# Nanobody edits against a sigma-70 region 4 protein

The target is the RNA polymerase sigma factor 70 region 4 type 2 domain-containing protein of *Micromonospora globispora*.

Target sequence: MTYEEALDLLPVRYAQALHLRRLGCDEQAIAAELAVEPAAVGPMLQLAEAKLARLLAEPAEVAPSEGRGLQSPPEV

Starting nanobody, numbered sequentially along its chain: QVQLQESGGGLVQAGGSLRLSCAASGRTFSISGMGWFRQAPGKEREFVATIIWSGGRTYYTDSVKGRFTISRDNAKNTVYLQMNSLKPDDTAVYYCAATLAFGRAAPREDRVLYWGQGTQVTVSS

A model of the two together, with the target as the first chain:
Amino acid sequence: MTYEEALDLLPVRYAQALHLRRLGCDEQAIAAELAVEPAAVGPMLQLAEAKLARLLAEPAEVAPSEGRGLQSPPEV
Amino acid sequence: QVQLQESGGGLVQAGGSLRLSCAASGRTFSISGMGWFRQAPGKEREFVATIIWSGGRTYYTDSVKGRFTISRDNAKNTVYLQMNSLKPDDTAVYYCAATLAFGRAAPREDRVLYWGQGTQVTVSS
Repeated sequence: MTYEEALDLLPVRYAQALHLRRLGCDEQAIAAELAVEPAAVGPMLQLAEAKLARLLAEPAEVAPSEGRGLQSPPEV
Repeated sequence: QVQLQESGGGLVQAGGSLRLSCAASGRTFSISGMGWFRQAPGKEREFVATIIWSGGRTYYTDSVKGRFTISRDNAKNTVYLQMNSLKPDDTAVYYCAATLAFGRAAPREDRVLYWGQGTQVTVSS
């Protein structure tokens, strides 16, 4: 699953926090945008990153073993 | 935060056209798309149209395809909904929505970060 697909599966405020961080916002700026206390941003980002890592580690549910035909042992 | 200001609503005869505008202000870099939802009296709010910044992809609910067009003016952080061939069934409060979505499907309401106040569209026969 791609990064963008994983972001779409996160709760939107977690995805927003990660998006803002990727744009270079510091925790104060993220807190202001999400309307949360600055102290909450660190834990929120840690949880968002953990959720994201889990999603990225899942096998793509693509049939796209794609272009290679039918033998697709990549499904595990 | 992002503030959304709708304009362009009003009363129009069936078969007519109307153009809604939504101007975004504030920290607009924090969103990845904008769109429109609508709520008719006594009904749930429903998705109408959205445009995603990445790739300029657009999505429409089936009942408006071919009649409504969403577009963006990047210079003004503004999106437009051109509504043609209006029907009485299009009567609703139209809400601008600022969204965070990157995928290949129309964003659902749970991807909306910020809402406008709504603008009334009334289509009479």

All structures and binding outcomes here are computed predictions, not measurements.

## L113Y

In the binder's CDR3, L113 rests against target V12, R13 and Q16, and its backbone hydrogen-bonds to R13. Checked in silico, tyrosine looks like a downgrade, so the starting design remains the incumbent. The mutant has no reliable pose to inspect, but a rigid ring may fit this spot less well than a compact, branched leucine.

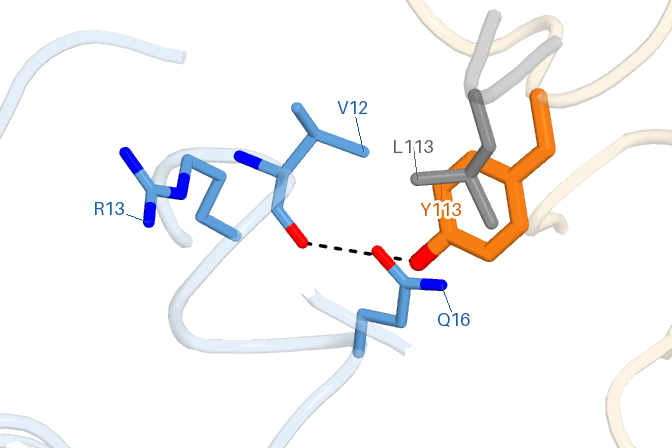
L113Y beside target V12, R13 and Q16, with the old side chain gray, the new one orange and target residues blue. Only one of the repeated predictions is pictured each time, with dashes for its possible hydrogen bonds; a bond that most other predictions lack is treated as absent in the text.

## D110S and L113F

This mutant changes L113 to phenylalanine and trims CDR3's D110, which only grazes target V12, to serine. The predicted call: worse. Again no convincing pose emerges. D110S may contribute, but both aromatic replacements suggest a poor fit for rings at 113.

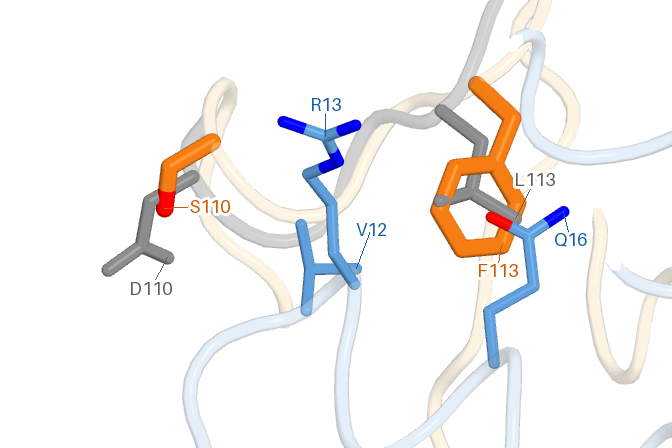
L113F and D110S, with target V12, R13 and Q16.

## W53L and G103S

W53 in CDR2 makes no lasting target contact, while G103 in CDR3 hydrogen-bonds to target D8 through its backbone. With leucine and serine in place, the target is predicted to be engaged about as well as by the incumbent, which stays.

L53 remains out of contact. S103 keeps the backbone bond, adds another hydrogen bond to D8 and touches target E4 and E5. Extra contacts need not pay off, perhaps because exposed polar groups already bond well with water.

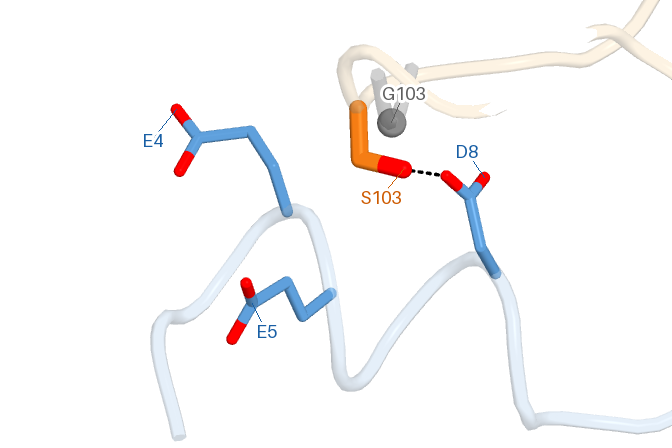
G103S near target E4, E5 and D8.

## S30H and P107S

S30 in CDR1 touches and hydrogen-bonds to target E33; P107 in CDR3 has no steady partner. Under these edits, predicted binding is better, and both are carried forward.

H30 keeps the E33 bond, adds one to target Q16, and lies against Q16, L20 and E33. S107 stays out of contact. Elsewhere, binder A105 gains contact with target D8, and binder L100 loses target V12. Histidine plausibly suits this mixed patch by offering both a flat face and polar nitrogens, though the pairing leaves the credit unassigned.

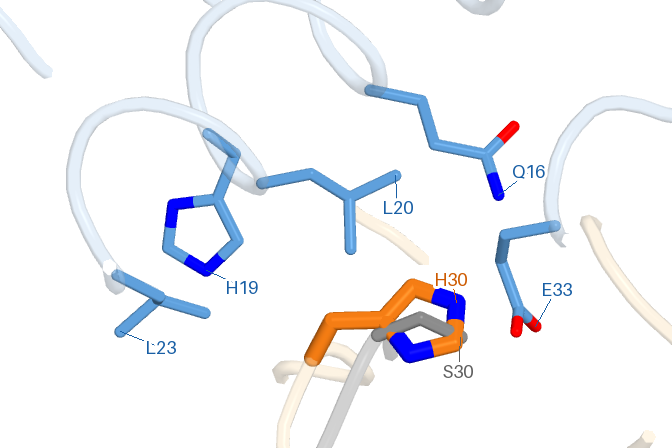
S30H among target Q16, H19, L20, L23 and E33.

## S54K and D110E

CDR2's S54 has no stable target contact, and D110 just brushes target V12. Checked in silico, the lysine and glutamate pair looks like an upgrade and becomes the incumbent.

K54 reaches target E4 and forms a salt bridge, while E110 remains marginal. A long, positive side chain meeting an acidic helix residue is a likely explanation, but neither edit is tested alone.

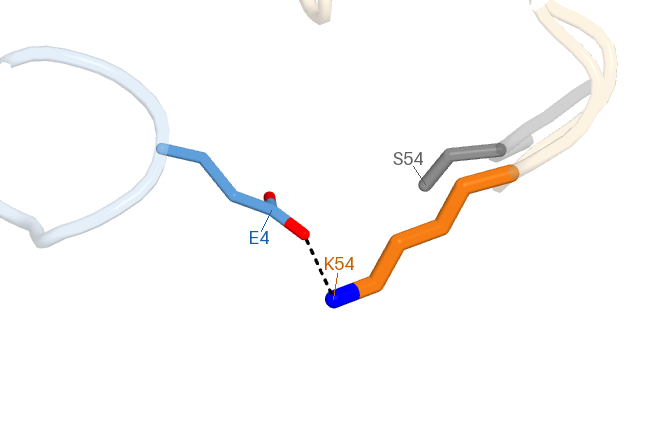
S54K with target E4.

## F29D and F102Y

F29 in CDR1 covers target L20, L23 and C25. F102 in CDR3 contacts target E4, L7, D8 and H19, with a backbone hydrogen bond to D8. The computed call on aspartate and tyrosine: far worse.

No trustworthy pose results. Aspartate would put a charge against a hydrophobic patch, and tyrosine's hydroxyl may lack room; either could be responsible.

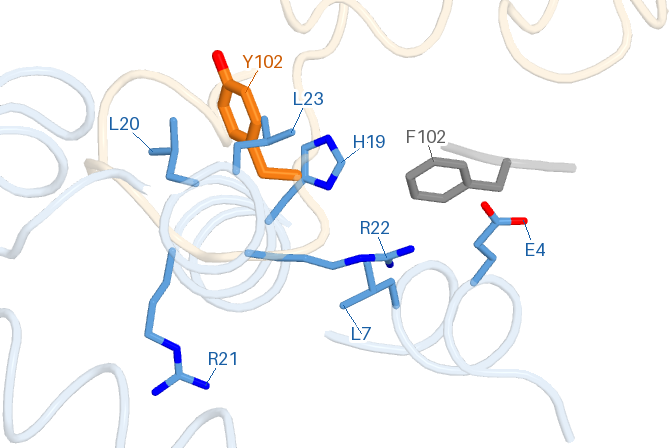
F102Y laid onto the earlier design's pose, with target E4, L7, H19, L20, R21, R22 and L23.

## L100G

CDR3's L100 sits against A15, Q16 and H19 on a target helix. With glycine in place, modelled engagement is far worse than the incumbent's.

G100 merely skims target D8. Binder K54 also loses its packing against target E4, and binder Y114 its hydrogen bond to target E33. Removing the side chain probably leaves a gap and loosens the loop, with effects across the interface.

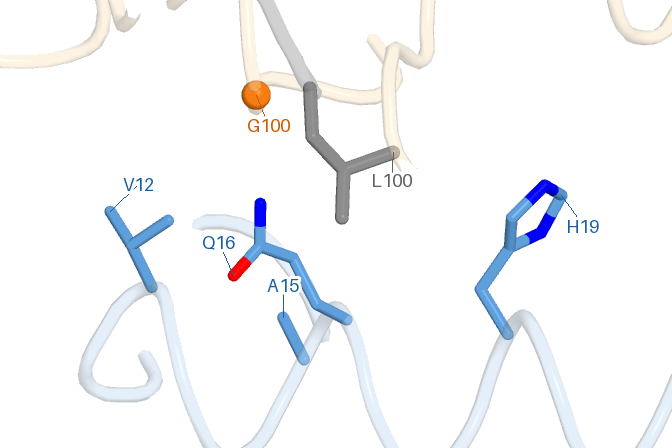
L100G beside target V12, A15, Q16 and H19.

## F29P and Y114R

F29 covers the target's L20, L23 and C25, and CDR3's Y114 hydrogen-bonds to target E33. Under proline and arginine, predicted binding is far worse.

Neither new residue holds a target contact, even though arginine's charge complements E33. Binder L100 loses target A15 and binder L113 loses target Q16, while binder R111 gains a bond to the target's D8 backbone. Uncovering the hydrophobic patch and losing the tyrosine bond could both matter.

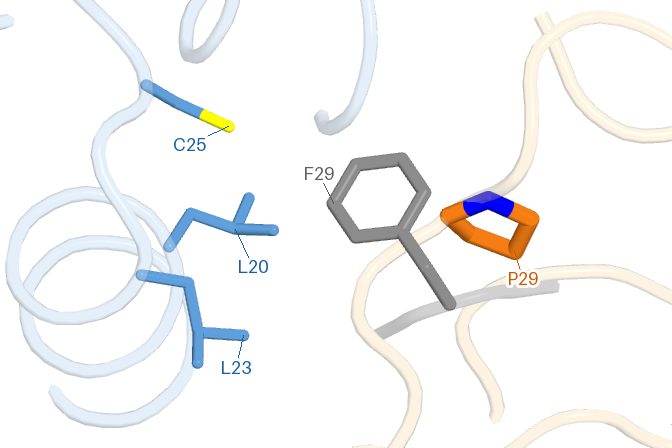
F29P with target L20, L23 and C25.

## T99I

T99 in CDR3 has no persistent contact with the target. Checked in silico, isoleucine looks like an upgrade, and it joins the incumbent.

I99 makes no steady contact either, yet other binder residues do: R111 bonds to the target's D8 backbone, L113 meets target V12, and Y114 bonds to target Q16. Binder H30 gives up its hydrogen bond to target E33. The benefit appears indirect, possibly through better support of CDR3.

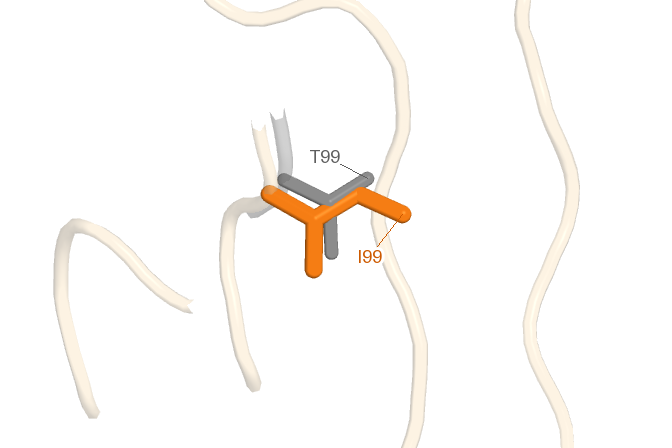
T99I, with no target residue close enough to be drawn.

## H30N

Binder H30 now hydrogen-bonds to target Q16 and nestles against Q16, L20 and E33. The predicted call on asparagine: worse, so histidine stays.

N30 bonds to both Q16 and E33 but loses the packing, and binder Y114 loses its bond to Q16. Serine and asparagine both offer hydrogen bonds here, so histidine's advantage probably lies in the surface its ring covers.

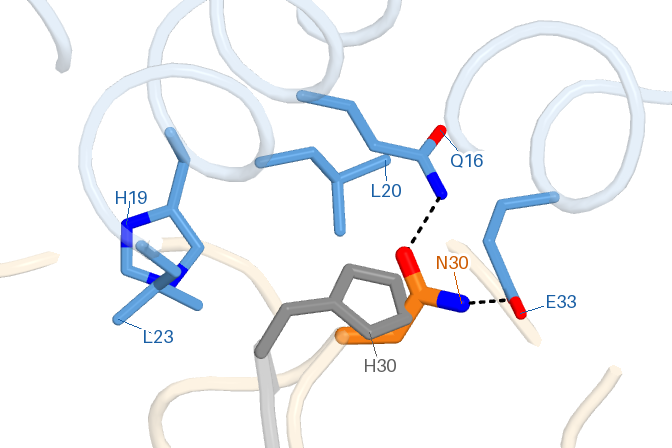
H30N among target Q16, H19, L20, L23 and E33.

## K54I and F102L

Binder K54 pairs with target E4, and binder F102 spans target E4, L7, D8 and H19. With isoleucine and leucine in place, the target is predicted to be engaged far less well.

The mutant finds no dependable pose. Isoleucine cannot form the salt bridge and leucine covers less area than phenylalanine, but their separate costs are unknown.

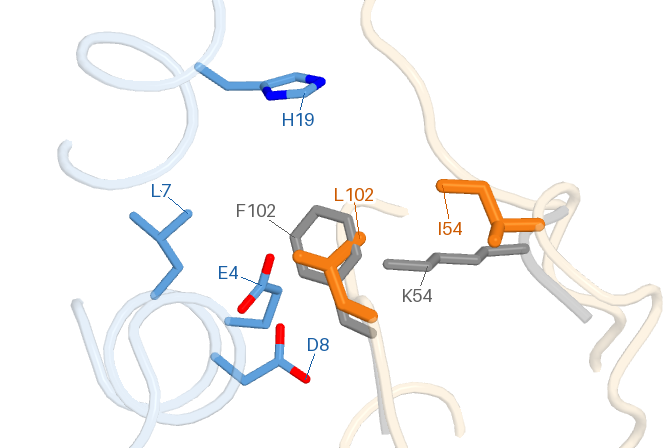
F102L and K54I, with target E4, L7, D8 and H19.

## K54R and R111V

Besides changing E4's partner K54, this mutant replaces CDR3's R111, which hydrogen-bonds to the target backbone at L7, D8 and L10 and leans on D8 and V12. Under these edits, computed binding is far worse.

The nanobody sits differently: R54 forms a salt bridge with target E33 and bonds to the A32 backbone, while V111 touches target Q16. Arginine can donate hydrogen bonds to several backbone carbonyls at once and valine's side chain to none, so an anchor may be lost. K54R could also contribute.

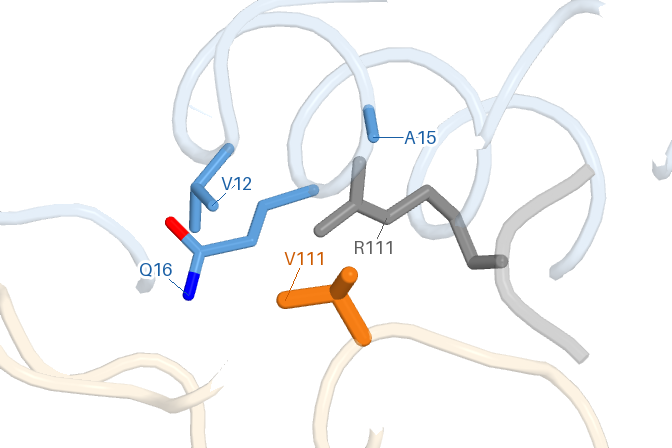
R111V with the old binder laid onto the new pose, near target V12, A15 and Q16.

## F29T and R111I

These edits replace binder F29, over the target's leucine patch, and binder R111, bonded to the backbone around target D8. Checked in silico, the pair looks like a large downgrade.

No pose is well supported. Threonine probably covers too little of the patch, and isoleucine, like valine, cannot reproduce arginine's hydrogen bonds.

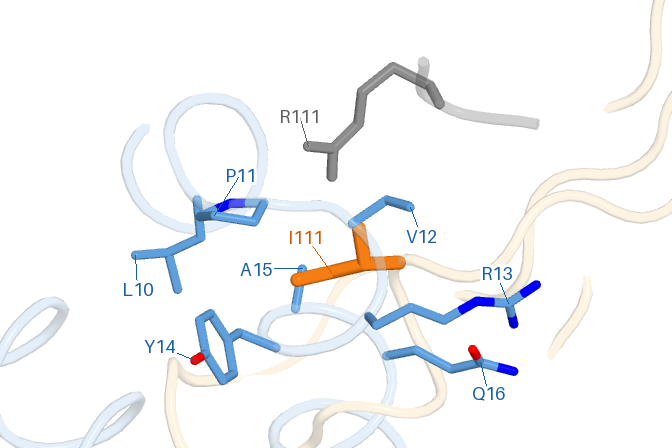
R111I laid onto the earlier design's pose, with target L10, P11, V12, R13, Y14, A15 and Q16.

## F29K and L113N

Binder F29 contacts target L20, L23 and C25; binder L113 contacts target V12 and Q16 and keeps its backbone bond to R13. The predicted call on lysine and asparagine: far worse.

The binder's placement is uncertain. Both edits put polar groups where nonpolar side chains met the target, which likely weakens packing.

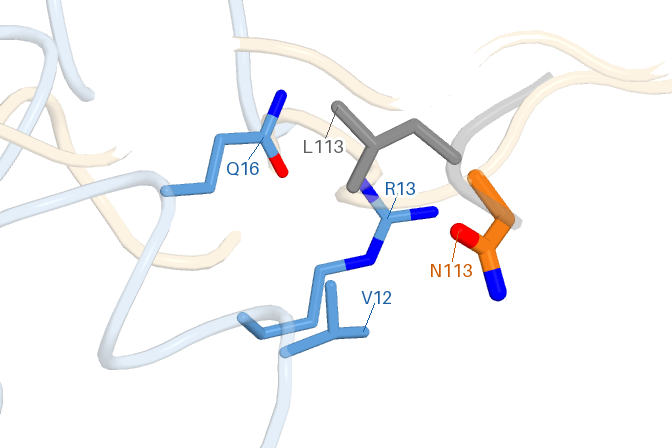
L113N laid onto the earlier design's pose, beside target V12, R13 and Q16.

## G103S and L113N

Here L113N, beside target V12 and Q16, accompanies serine at binder G103, whose backbone bonds to target D8. With both in place, modelled engagement is far worse than the incumbent's.

Again there is no credible pose. G103S appeared tolerated earlier, so suspicion falls on L113N, although that earlier background was different.

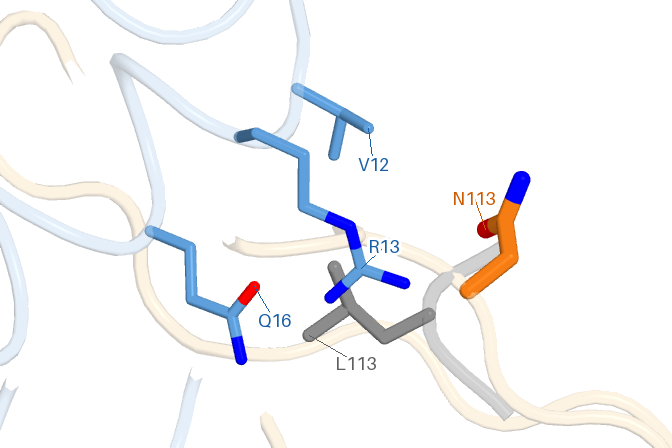
L113N overlaid on the earlier design's pose, with target V12, R13 and Q16.

## F29W and R108L

F29 lies across target L20, L23 and C25, while CDR3's R108 only brushes target D8. Under tryptophan and leucine, predicted binding is far worse.

The pose shifts, W29 retains only L23, and L108 has no steady contact. Binder Q1 loses its backbone bond to target E33, R111 its bond to the target's D8 backbone, and L113 its contact with target V12. Tryptophan may be too bulky, though R108L could share the blame.

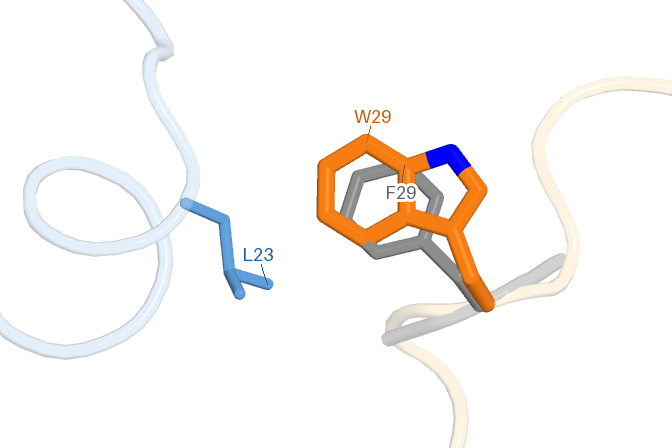
F29W with the old binder laid onto the new pose, beside target L23.

## The final design

The best design carries S30H, S54K, T99I, P107S and D110E. It is predicted to bind far better than the start, with moderate confidence in the modelled interface.

Final sequence: QVQLQESGGGLVQAGGSLRLSCAASGRTFHISGMGWFRQAPGKEREFVATIIWKGGRTYYTDSVKGRFTISRDNAKNTVYLQMNSLKPDDTAVYYCAAILAFGRAASREERVLYWGQGTQVTVSS

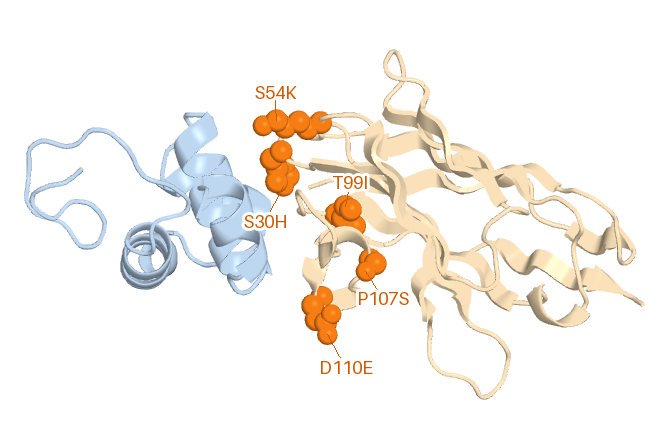
The final complex, with the target pale blue, the binder pale orange and side chains that differ from the start as orange spheres.

## What this target wants

The predictions favor nonpolar side chains of particular shapes: binder F29 over target L20, L23 and C25, L100 against target A15, Q16 and H19, F102 by target L7 and H19, and L113 by target V12. Around them, they favor polar partners: binder R111 for the backbone near target D8, K54 for target E4, and H30 and Y114 for target Q16 and E33. Isoleucine at binder position 99 seems to help indirectly.

They argue against removing L100's side chain, trading H30's ring for asparagine, and placing aromatic or polar residues at 113. Every mutant altering F29, F102, R111 or Y114 is predicted to bind far worse, so these are best kept, though each was changed only alongside another edit.